The target is a YbgC/FadM family acyl-CoA thioesterase from Pseudomonadota.

Target sequence: MTSNLSGIIKQKTHFFQIRVFYEDTDFTGIVYHANYLKFAERGRTNFLRLLDVNHSELISSNEPKYFVVYKMNSKFIGTSTIDDILEVRSNFKGIEGVRLKIDQDIFKGDKKIFSANIEFALLDKNAKPIKFPDDMKLKIKKYLN

Starting minibinder sequence: MRRFRVDVFRRDPDTGRLVPILREFVDVDPDDPDRPSITASAADGAVEITFDGDSLMALLDNPGTYEVYRPGDDEPAVIITVTELPERR

Computed backbone of the complex, before any changes:
């Protein structure tokens, strides 16, 4: 029996579904804005996992490596409530120098309710930016655009 | 100790200009279980935004610009900027 816990990739886009729970909402029953950032993070973490790039393995290696958000520009366009099913859609946009770019949208049905452009860096244990390992770049390049 | 600058701007419905409603430095001690909170309030009471606990940390861990839109608008009603600052020596 196979679980689709990490979502699916179709034509280089990753799709990840999230059901909204009470814990995701404020007292008015609306998803708190900051939680869309958490939903996006779950999406891109699962995208990387499907590419065999695991944060836990990177952190636990002899030379630990940490993904960090360098810059995130986001738009909170619409709202969602308890029991809504949301879909995080993620696309890698490029790797240049020490930066990895990803675009993420969150949809409720056919409506985009959140959008983000994100730049990641990979840091060593001294918090210095490092180049992405060649094997990681090869994995990500298969899914650009 | 991590230090951040958080700014929140609201679009003035009368002039269409962005007006600051919060300008705060936020310090986070990773060893302190007490998380800070911040509240941005427009003078007319039409906008009040609170970030606390895990919600604040999600914002601070994703530095950049956040735009909040009213339904149907093509310009943001609220803009939030988060910048992580160098630690003091």
């Amino acid at each position: 029996m196979t679980s689709n816990l990490s979502g699916i990739i179709k034509q280089k886009t990753h799709f990840f579904q999230i059901r909204v729970f009470y814990e995701d909402t404020d007292f008015t029953g609306i998803v708190y804005h900051a939680n869309y950032l958490k939903f996006a993070e779950r999406g891109r973490t699962n995208f990387l996992r499907l590419l065999d790039v695991n944060h836990s393995e990177l952190i636990s290696s002899n030379e630990p490596k940490y993904f960090v958000v360098y810059k995130m520009n986001s738009k909170f366009i619409g709202t969602s409530t308890i029991d809504d099913i949301l879909e995080v859609r993620s696309n890698f946009k490029g790797i240049e120098g020490v930066r990895l770019k990803i675009d993420q949208d969150i949809f409720k049905g056919d409506k985009k309710i959140f959008s983000a452009n994100i730049e990641f860096a990979l840091l060593d244990k001294n918090a210095k930016p490092i180049k992405f390992p060649d094997d990681m770049k090869l994995k990500i390049k298969k899914y650009l655009n | 100790m991590r230090r951040f600058r958080v700014d929140v701007f609201r679009r003035d419905p009368d002039t269409g200009r962005l007006v600051p409603i919060l300008r705060e430095f936020v310090d986070v001690d990773p060893d302190d279980p007490d998380r800070p909170s911040i509240t941005a309030s427009a003078a007319d009471g039409a906008v009040e935004i609170t970030f606390d606990g895990d919600s604040l940390m999600a914002l601070l861990d994703n530095p950049g610009t956040y735009e909040v839109y009213r339904p149907g608008d093509d310009e943001p009603a609220v803009i939030i900027t988060v910048t992580e600052l160098p630690e003091r020596r």

All structures and binding outcomes here are computed predictions, and none has been measured experimentally.

Q: What does Y69A do to the starting design, the initial reference?

A: It is predicted to impair binding. In the binder's fifth strand, Tyr69 rests against the target's Lys75 and hydrogen-bonds, backbone to backbone, with its Phe76. The variant has no reliable placement on the target. Alanine can still form backbone bonds, so the missing side chain probably matters.

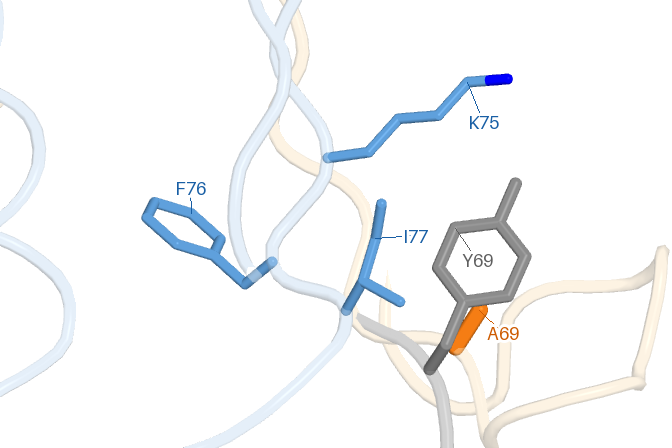
Y69A overlaid on the earlier pose near Lys75, Phe76 and Ile77, with the old side chain gray, the new one orange and target residues blue. Throughout, dashed lines are the polar contacts of just the one model drawn; the text goes by what most predictions agree on, which may be fewer bonds.

Q: What happens with P63A, in the loop before that strand?

A: Predicted binding is impaired, and the model cannot settle on a binding mode. The binder's Pro63 forms a backbone hydrogen bond with the target's Met72. Proline's ring may hold the loop in a shape that suits this bond.

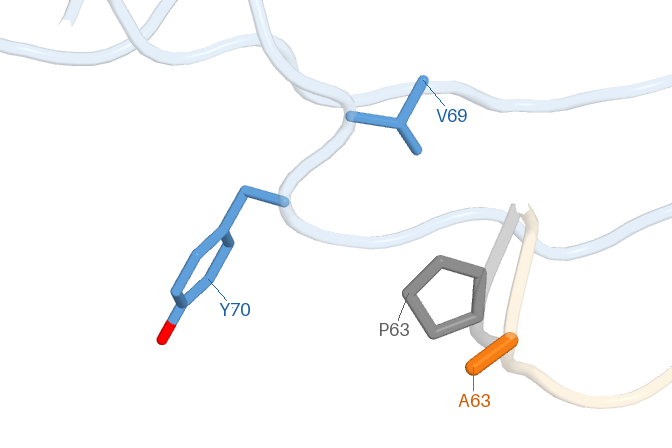
P63A beside the target's Val69 and Tyr70.

Q: How does F51I/Y69V fare?

A: The pair is predicted to impair binding, leaving the complex uncertain. The binder's Phe51, in the fourth strand, has no consistent target contact at this stage, while valine removes the ring lying against the target's Lys75. Either mutation could be responsible.

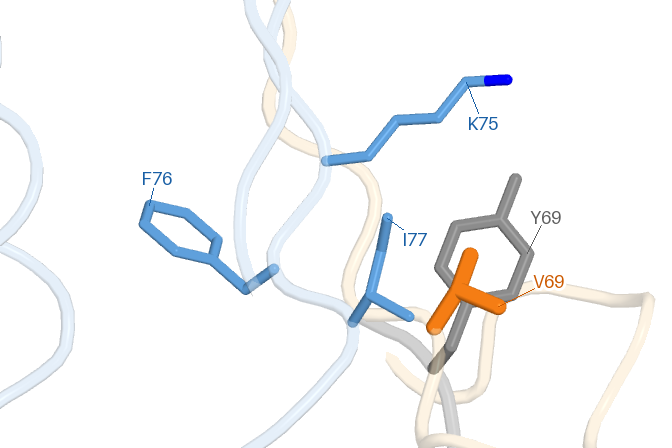
Y69V overlaid on the earlier pose near the target's Lys75, Phe76 and Ile77.

Q: What about P63Y/Y69R?

A: Binding is predicted to suffer, with no dependable pose. Tyrosine removes proline's constraint on the binder loop, and arginine would put a positive charge near the target's Lys75. Their effects cannot be separated, so the reference stays.

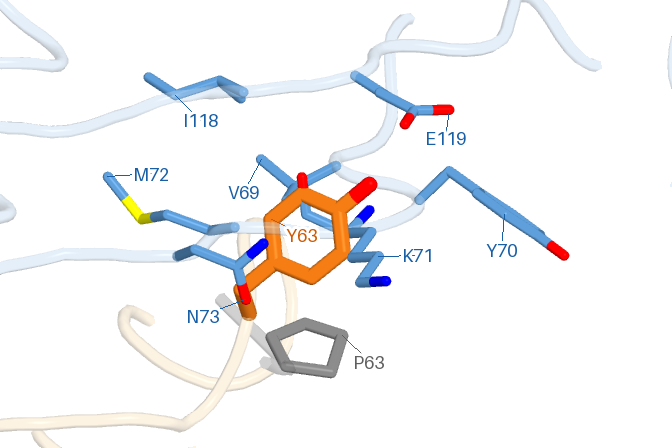
P63Y overlaid on the earlier pose near target residues including Val69, Tyr70 and Met72.

Q: What is the effect of Y66H, in the fifth strand?

A: It is predicted to improve binding greatly. The binder's Tyr66 lies against the target's Leu37 and Phe76. Histidine keeps those contacts, reaches the target's Met72 and hydrogen-bonds to its Ser74. A smaller ring with polar nitrogens seems to suit this hydroxyl among nonpolar side chains. The variant becomes the reference.

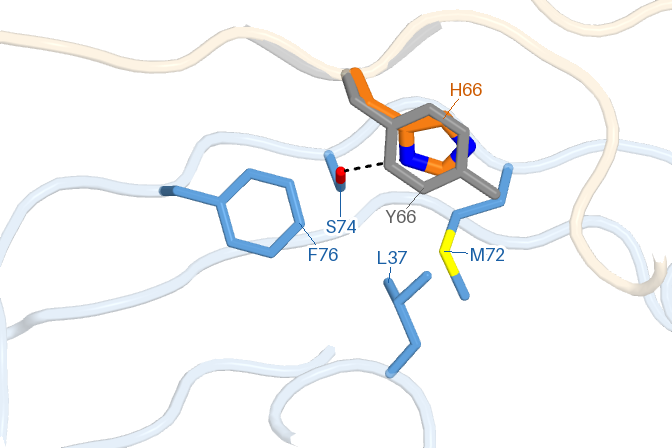
Y66H among the target's Leu37, Met72, Ser74 and Phe76.

Q: What does L59F do in the binder's helix?

A: Predicted binding is essentially unchanged. The binder's Leu59 only grazes the target's Leu37, whereas phenylalanine settles against its Ala34, Leu37 and Phe76. The contacts do not explain why this extra packing brings no gain, and the mutation is not kept.

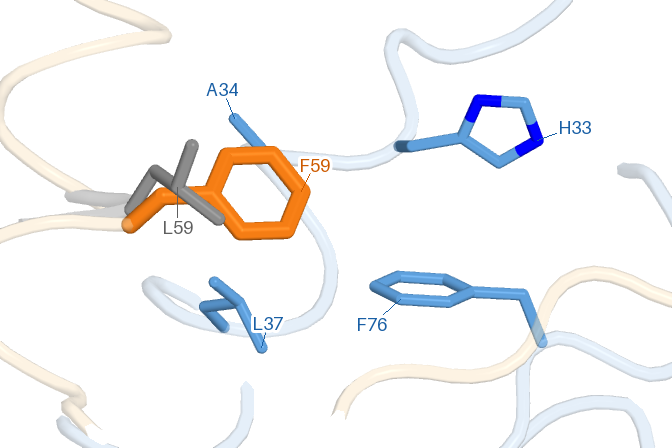
L59F near the target's His33, Ala34, Leu37 and Phe76.

Q: How does E67A/V68P turn out?

A: This step is predicted to impair binding severely, and no trustworthy pose remains. In the reference, the backbone of the binder's Glu67 pairs with the target's Ser74 and Phe76, while its Val68 touches the target's His33 and Phe76. Proline lacks an amide hydrogen and tends to distort strands, making it the likelier cause, though neither mutation is tested alone.

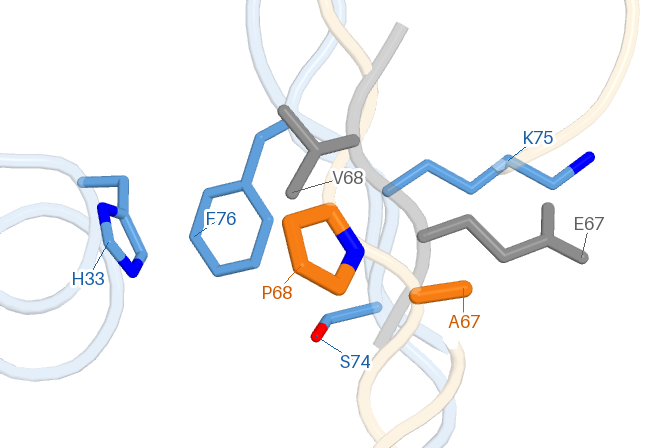
E67A/V68P by the target's His33, Ser74, Lys75 and Phe76.

Q: What comes of E48R/V68F?

A: The pair is predicted to improve binding. The binder's Phe68 meets the target's His33 and Phe76 as valine did, but offers a broader, aromatic face. In the fourth strand, Arg48 just brushes that histidine, where glutamate had no steady contact. The binder's Ile49 and Phe51 now lean on the target's His33 too, while its His66 loses the target's Leu37.

Fuller packing around the target's His33 may explain the gain, but neither mutation can be credited alone. Both join Y66H in the reference.

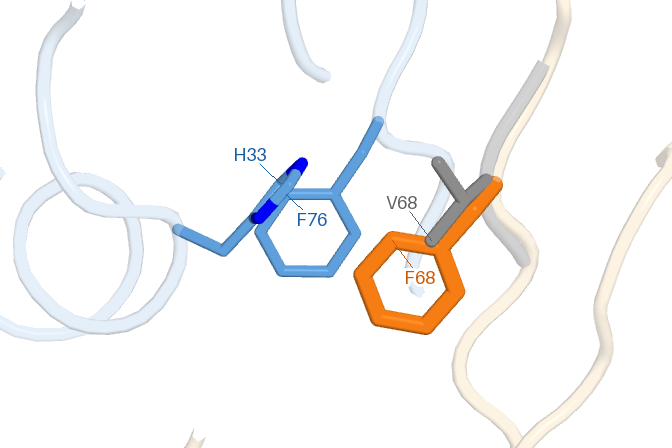
V68F beside the target's His33 and Phe76.

Q: What does T65V do in the fifth strand?

A: It leaves predicted binding about where it was. Like the binder's Thr65, valine hydrogen-bonds through its backbone to the target's Met72, Asn73 and Ser74. The threonine hydroxyl appears dispensable, and the reference stays.

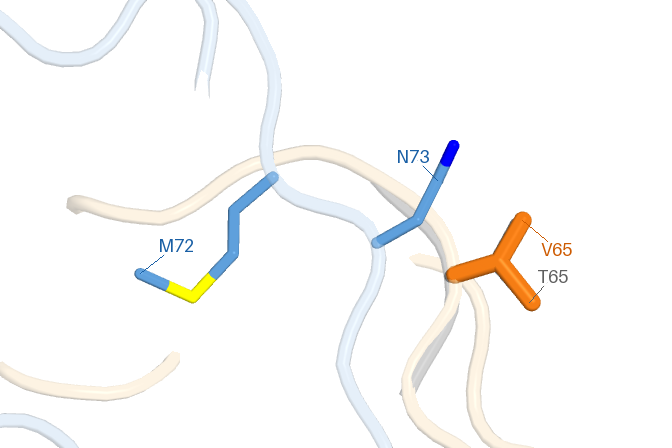
T65V next to the target's Met72 and Asn73.

Q: What happens with Y69P?

A: A large impairment of binding is predicted. The binder's Pro69 loses the packing on the target's Lys75 and the backbone bond with its Phe76, which it now scarcely reaches. The binder's Ile49 and Phe51 also leave the target's His33. Proline cannot donate a backbone hydrogen bond, so it probably frays the strand pairing as well as removing the aromatic ring.

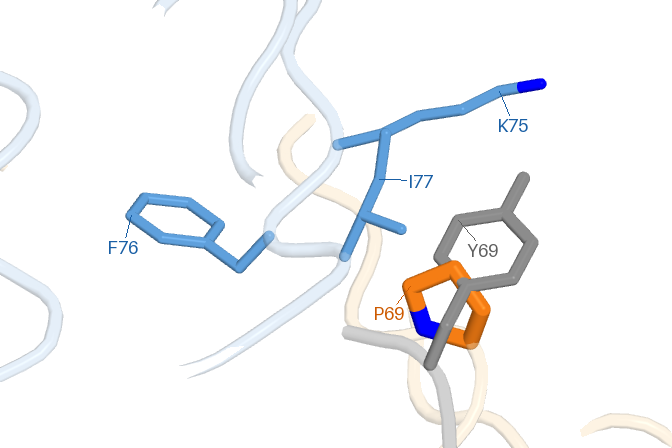
Y69P near the target's Lys75, Phe76 and Ile77.

Q: How does F51L fare?

A: It is predicted to impair binding. The binder's Phe51 now covers the target's His33 and Ala34, but leucine makes no lasting contact, perhaps because it is shorter. The binder's Ile49 and Ala58 also part from the target's His33 and Lys38 respectively. A new contact between the binder's Asn62 and the target's Val69 does not compensate.

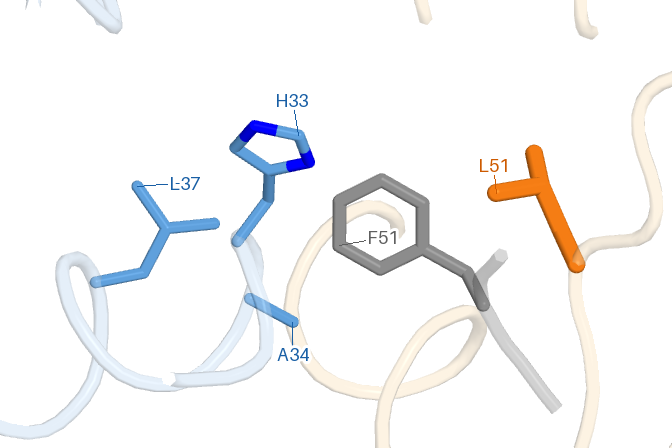
F51L near the target's His33, Ala34 and Leu37.

Q: What is the outcome of H66V?

A: Predicted binding is sharply impaired. The binder's His66 touches the target's Met72 and hydrogen-bonds to its Ser74, whereas valine meets only its Phe76. The binder's Tyr69 gains the target's Ile77, but its Ile49 and Phe51 lose the target's His33. Neither tyrosine nor valine makes the Ser74 bond, which suggests that it underlies histidine's advantage.

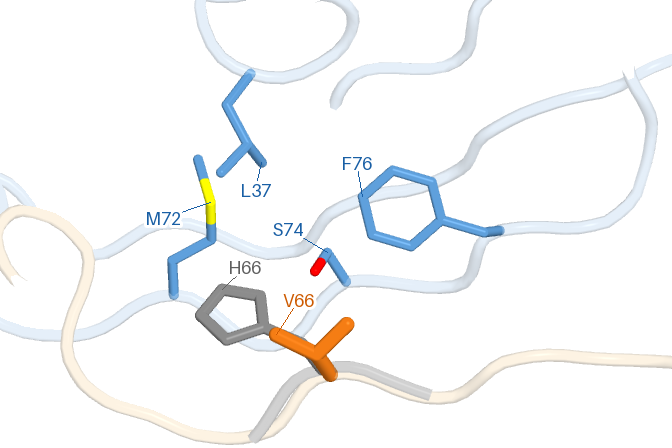
H66V among the target's Leu37, Met72, Ser74 and Phe76.

Q: What does A58G/P63N do?

A: Together they are predicted to impair binding heavily. The binder's Ala58 rests on the target's Lys38, while glycine merely skims its Ala34 and Leu37. The binder's Asn63 keeps the backbone bond with the target's Met72 and adds a bond to the backbone of its Tyr70, yet the binder's Ile49 and Phe51 lose their target contacts. Both mutations add flexibility, which may loosen the helix and loop.

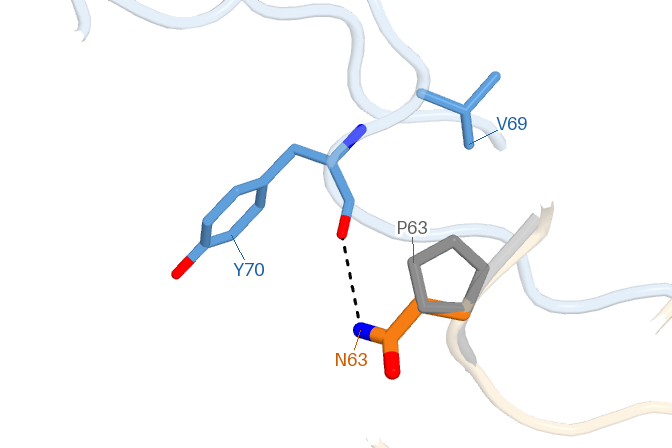
P63N beside the target's Val69 and Tyr70.

Q: And T65N?

A: No appreciable change in binding is predicted. The binder's Asn65 preserves the backbone bonds and adds a side-chain hydrogen bond to the target's Asn73. As with valine, the backbone seems to be what counts here. The mutation is not carried forward.

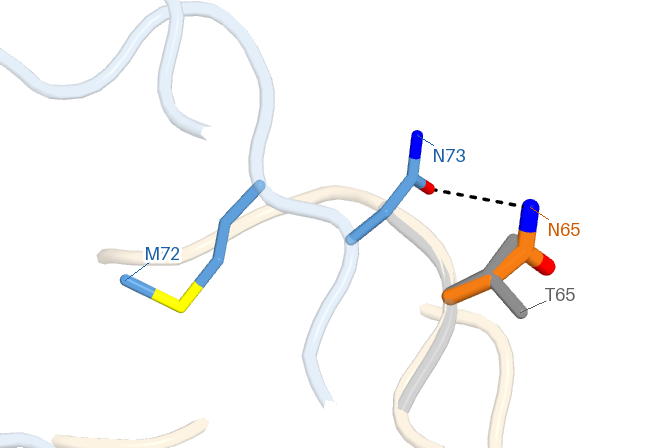
T65N next to the target's Met72 and Asn73.

Q: How does N62E, in the loop, turn out?

A: It is predicted to impair binding markedly. The binder's Asn62 lies against the target's Met72, and glutamate touches its Val69 as well. The binder's Ala58 and Tyr69 gain contacts, but its Ile49 and Phe51 come away from the target. A charge beside nonpolar side chains may be costly and shift the binder.

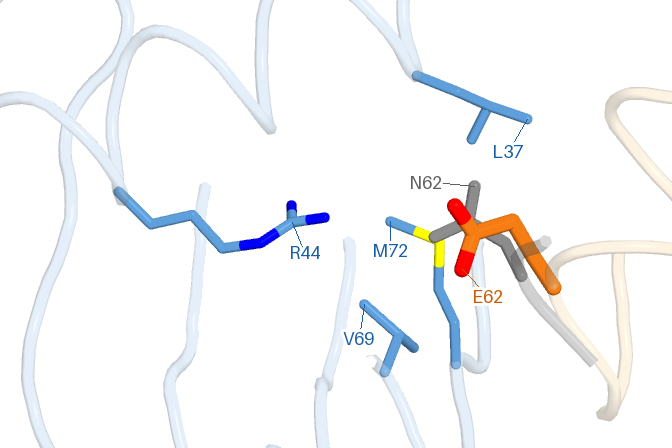
N62E near the target's Leu37, Arg44, Val69 and Met72.

Q: What about L59F/F68H?

A: Binding is predicted to be impaired. The binder's Phe59 again reaches the target's Ala34, Leu37 and Phe76. Its His68 keeps phenylalanine's partners and hydrogen-bonds to the target's His33, but its Ile49 and Phe51 lose their packing. Since L59F was neutral on an earlier reference, the more polar ring at 68 is the likelier cause, though this step does not isolate it.

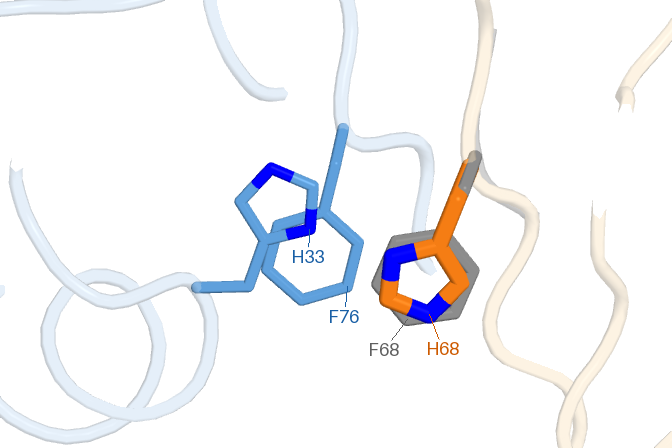
F68H beside the target's His33 and Phe76.

Q: What follows from A58M/L59F?

A: The model predicts impaired binding. The binder's Met58 keeps alanine's contact with the target's Lys38 and adds its Ala34 and Leu37, which the binder's Phe59 also touches. Meanwhile the binder's Ile49 and Phe51 lose the target. The bulkier helix may prop the fourth strand away, though neither mutation can be blamed alone.

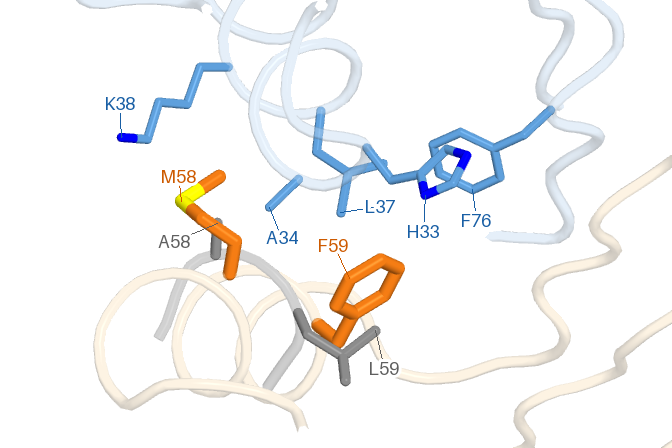
A58M/L59F by the target's His33, Ala34, Leu37, Lys38 and Phe76.

Q: Which design is best overall?

A: The reference carrying E48R/Y66H/V68F has a confidently modelled interface and is predicted to bind far better than the start.

Final sequence: MRRFRVDVFRRDPDTGRLVPILREFVDVDPDDPDRPSITASAADGAVRITFDGDSLMALLDNPGTHEFYRPGDDEPAVIITVTELPERR

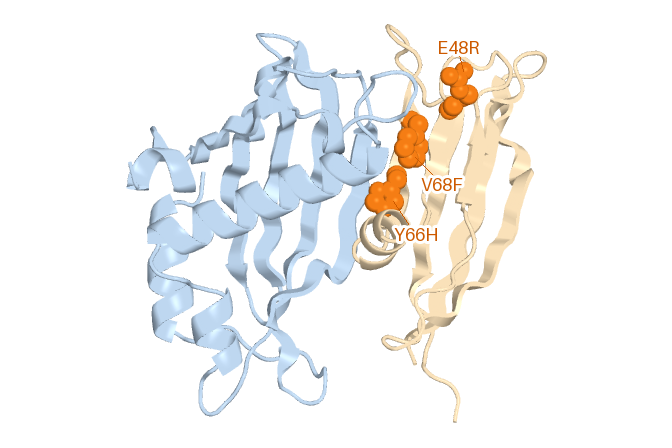
The final complex, with the target pale blue, the binder pale orange and the side chains that differ from the start as orange spheres.

Q: What does this target want from a binder?

A: The predictions favor backbone pairing with the target's strand from Met72 to Phe76, through binder positions 63, 65, 67 and 69. On the binder, they favor proline at 63, histidine at 66 to bond with the target's Ser74, and tyrosine at 69 against its Lys75. Position 65 accepts threonine, valine or asparagine.

They also favor nonpolar packing around the target's His33, from the binder's Ile49, Phe51 and Phe68, the last tested only alongside Arg48. Alanine at 58 and neutral asparagine at 62 remain the preferred choices.

The predictions argue against proline in the binder's pairing strand, glutamate at 62, and shrinking residue 51, 66 or 69 from its final size. Extra contacts elsewhere bring no predicted benefit when they come at the cost of the packing on the target's His33.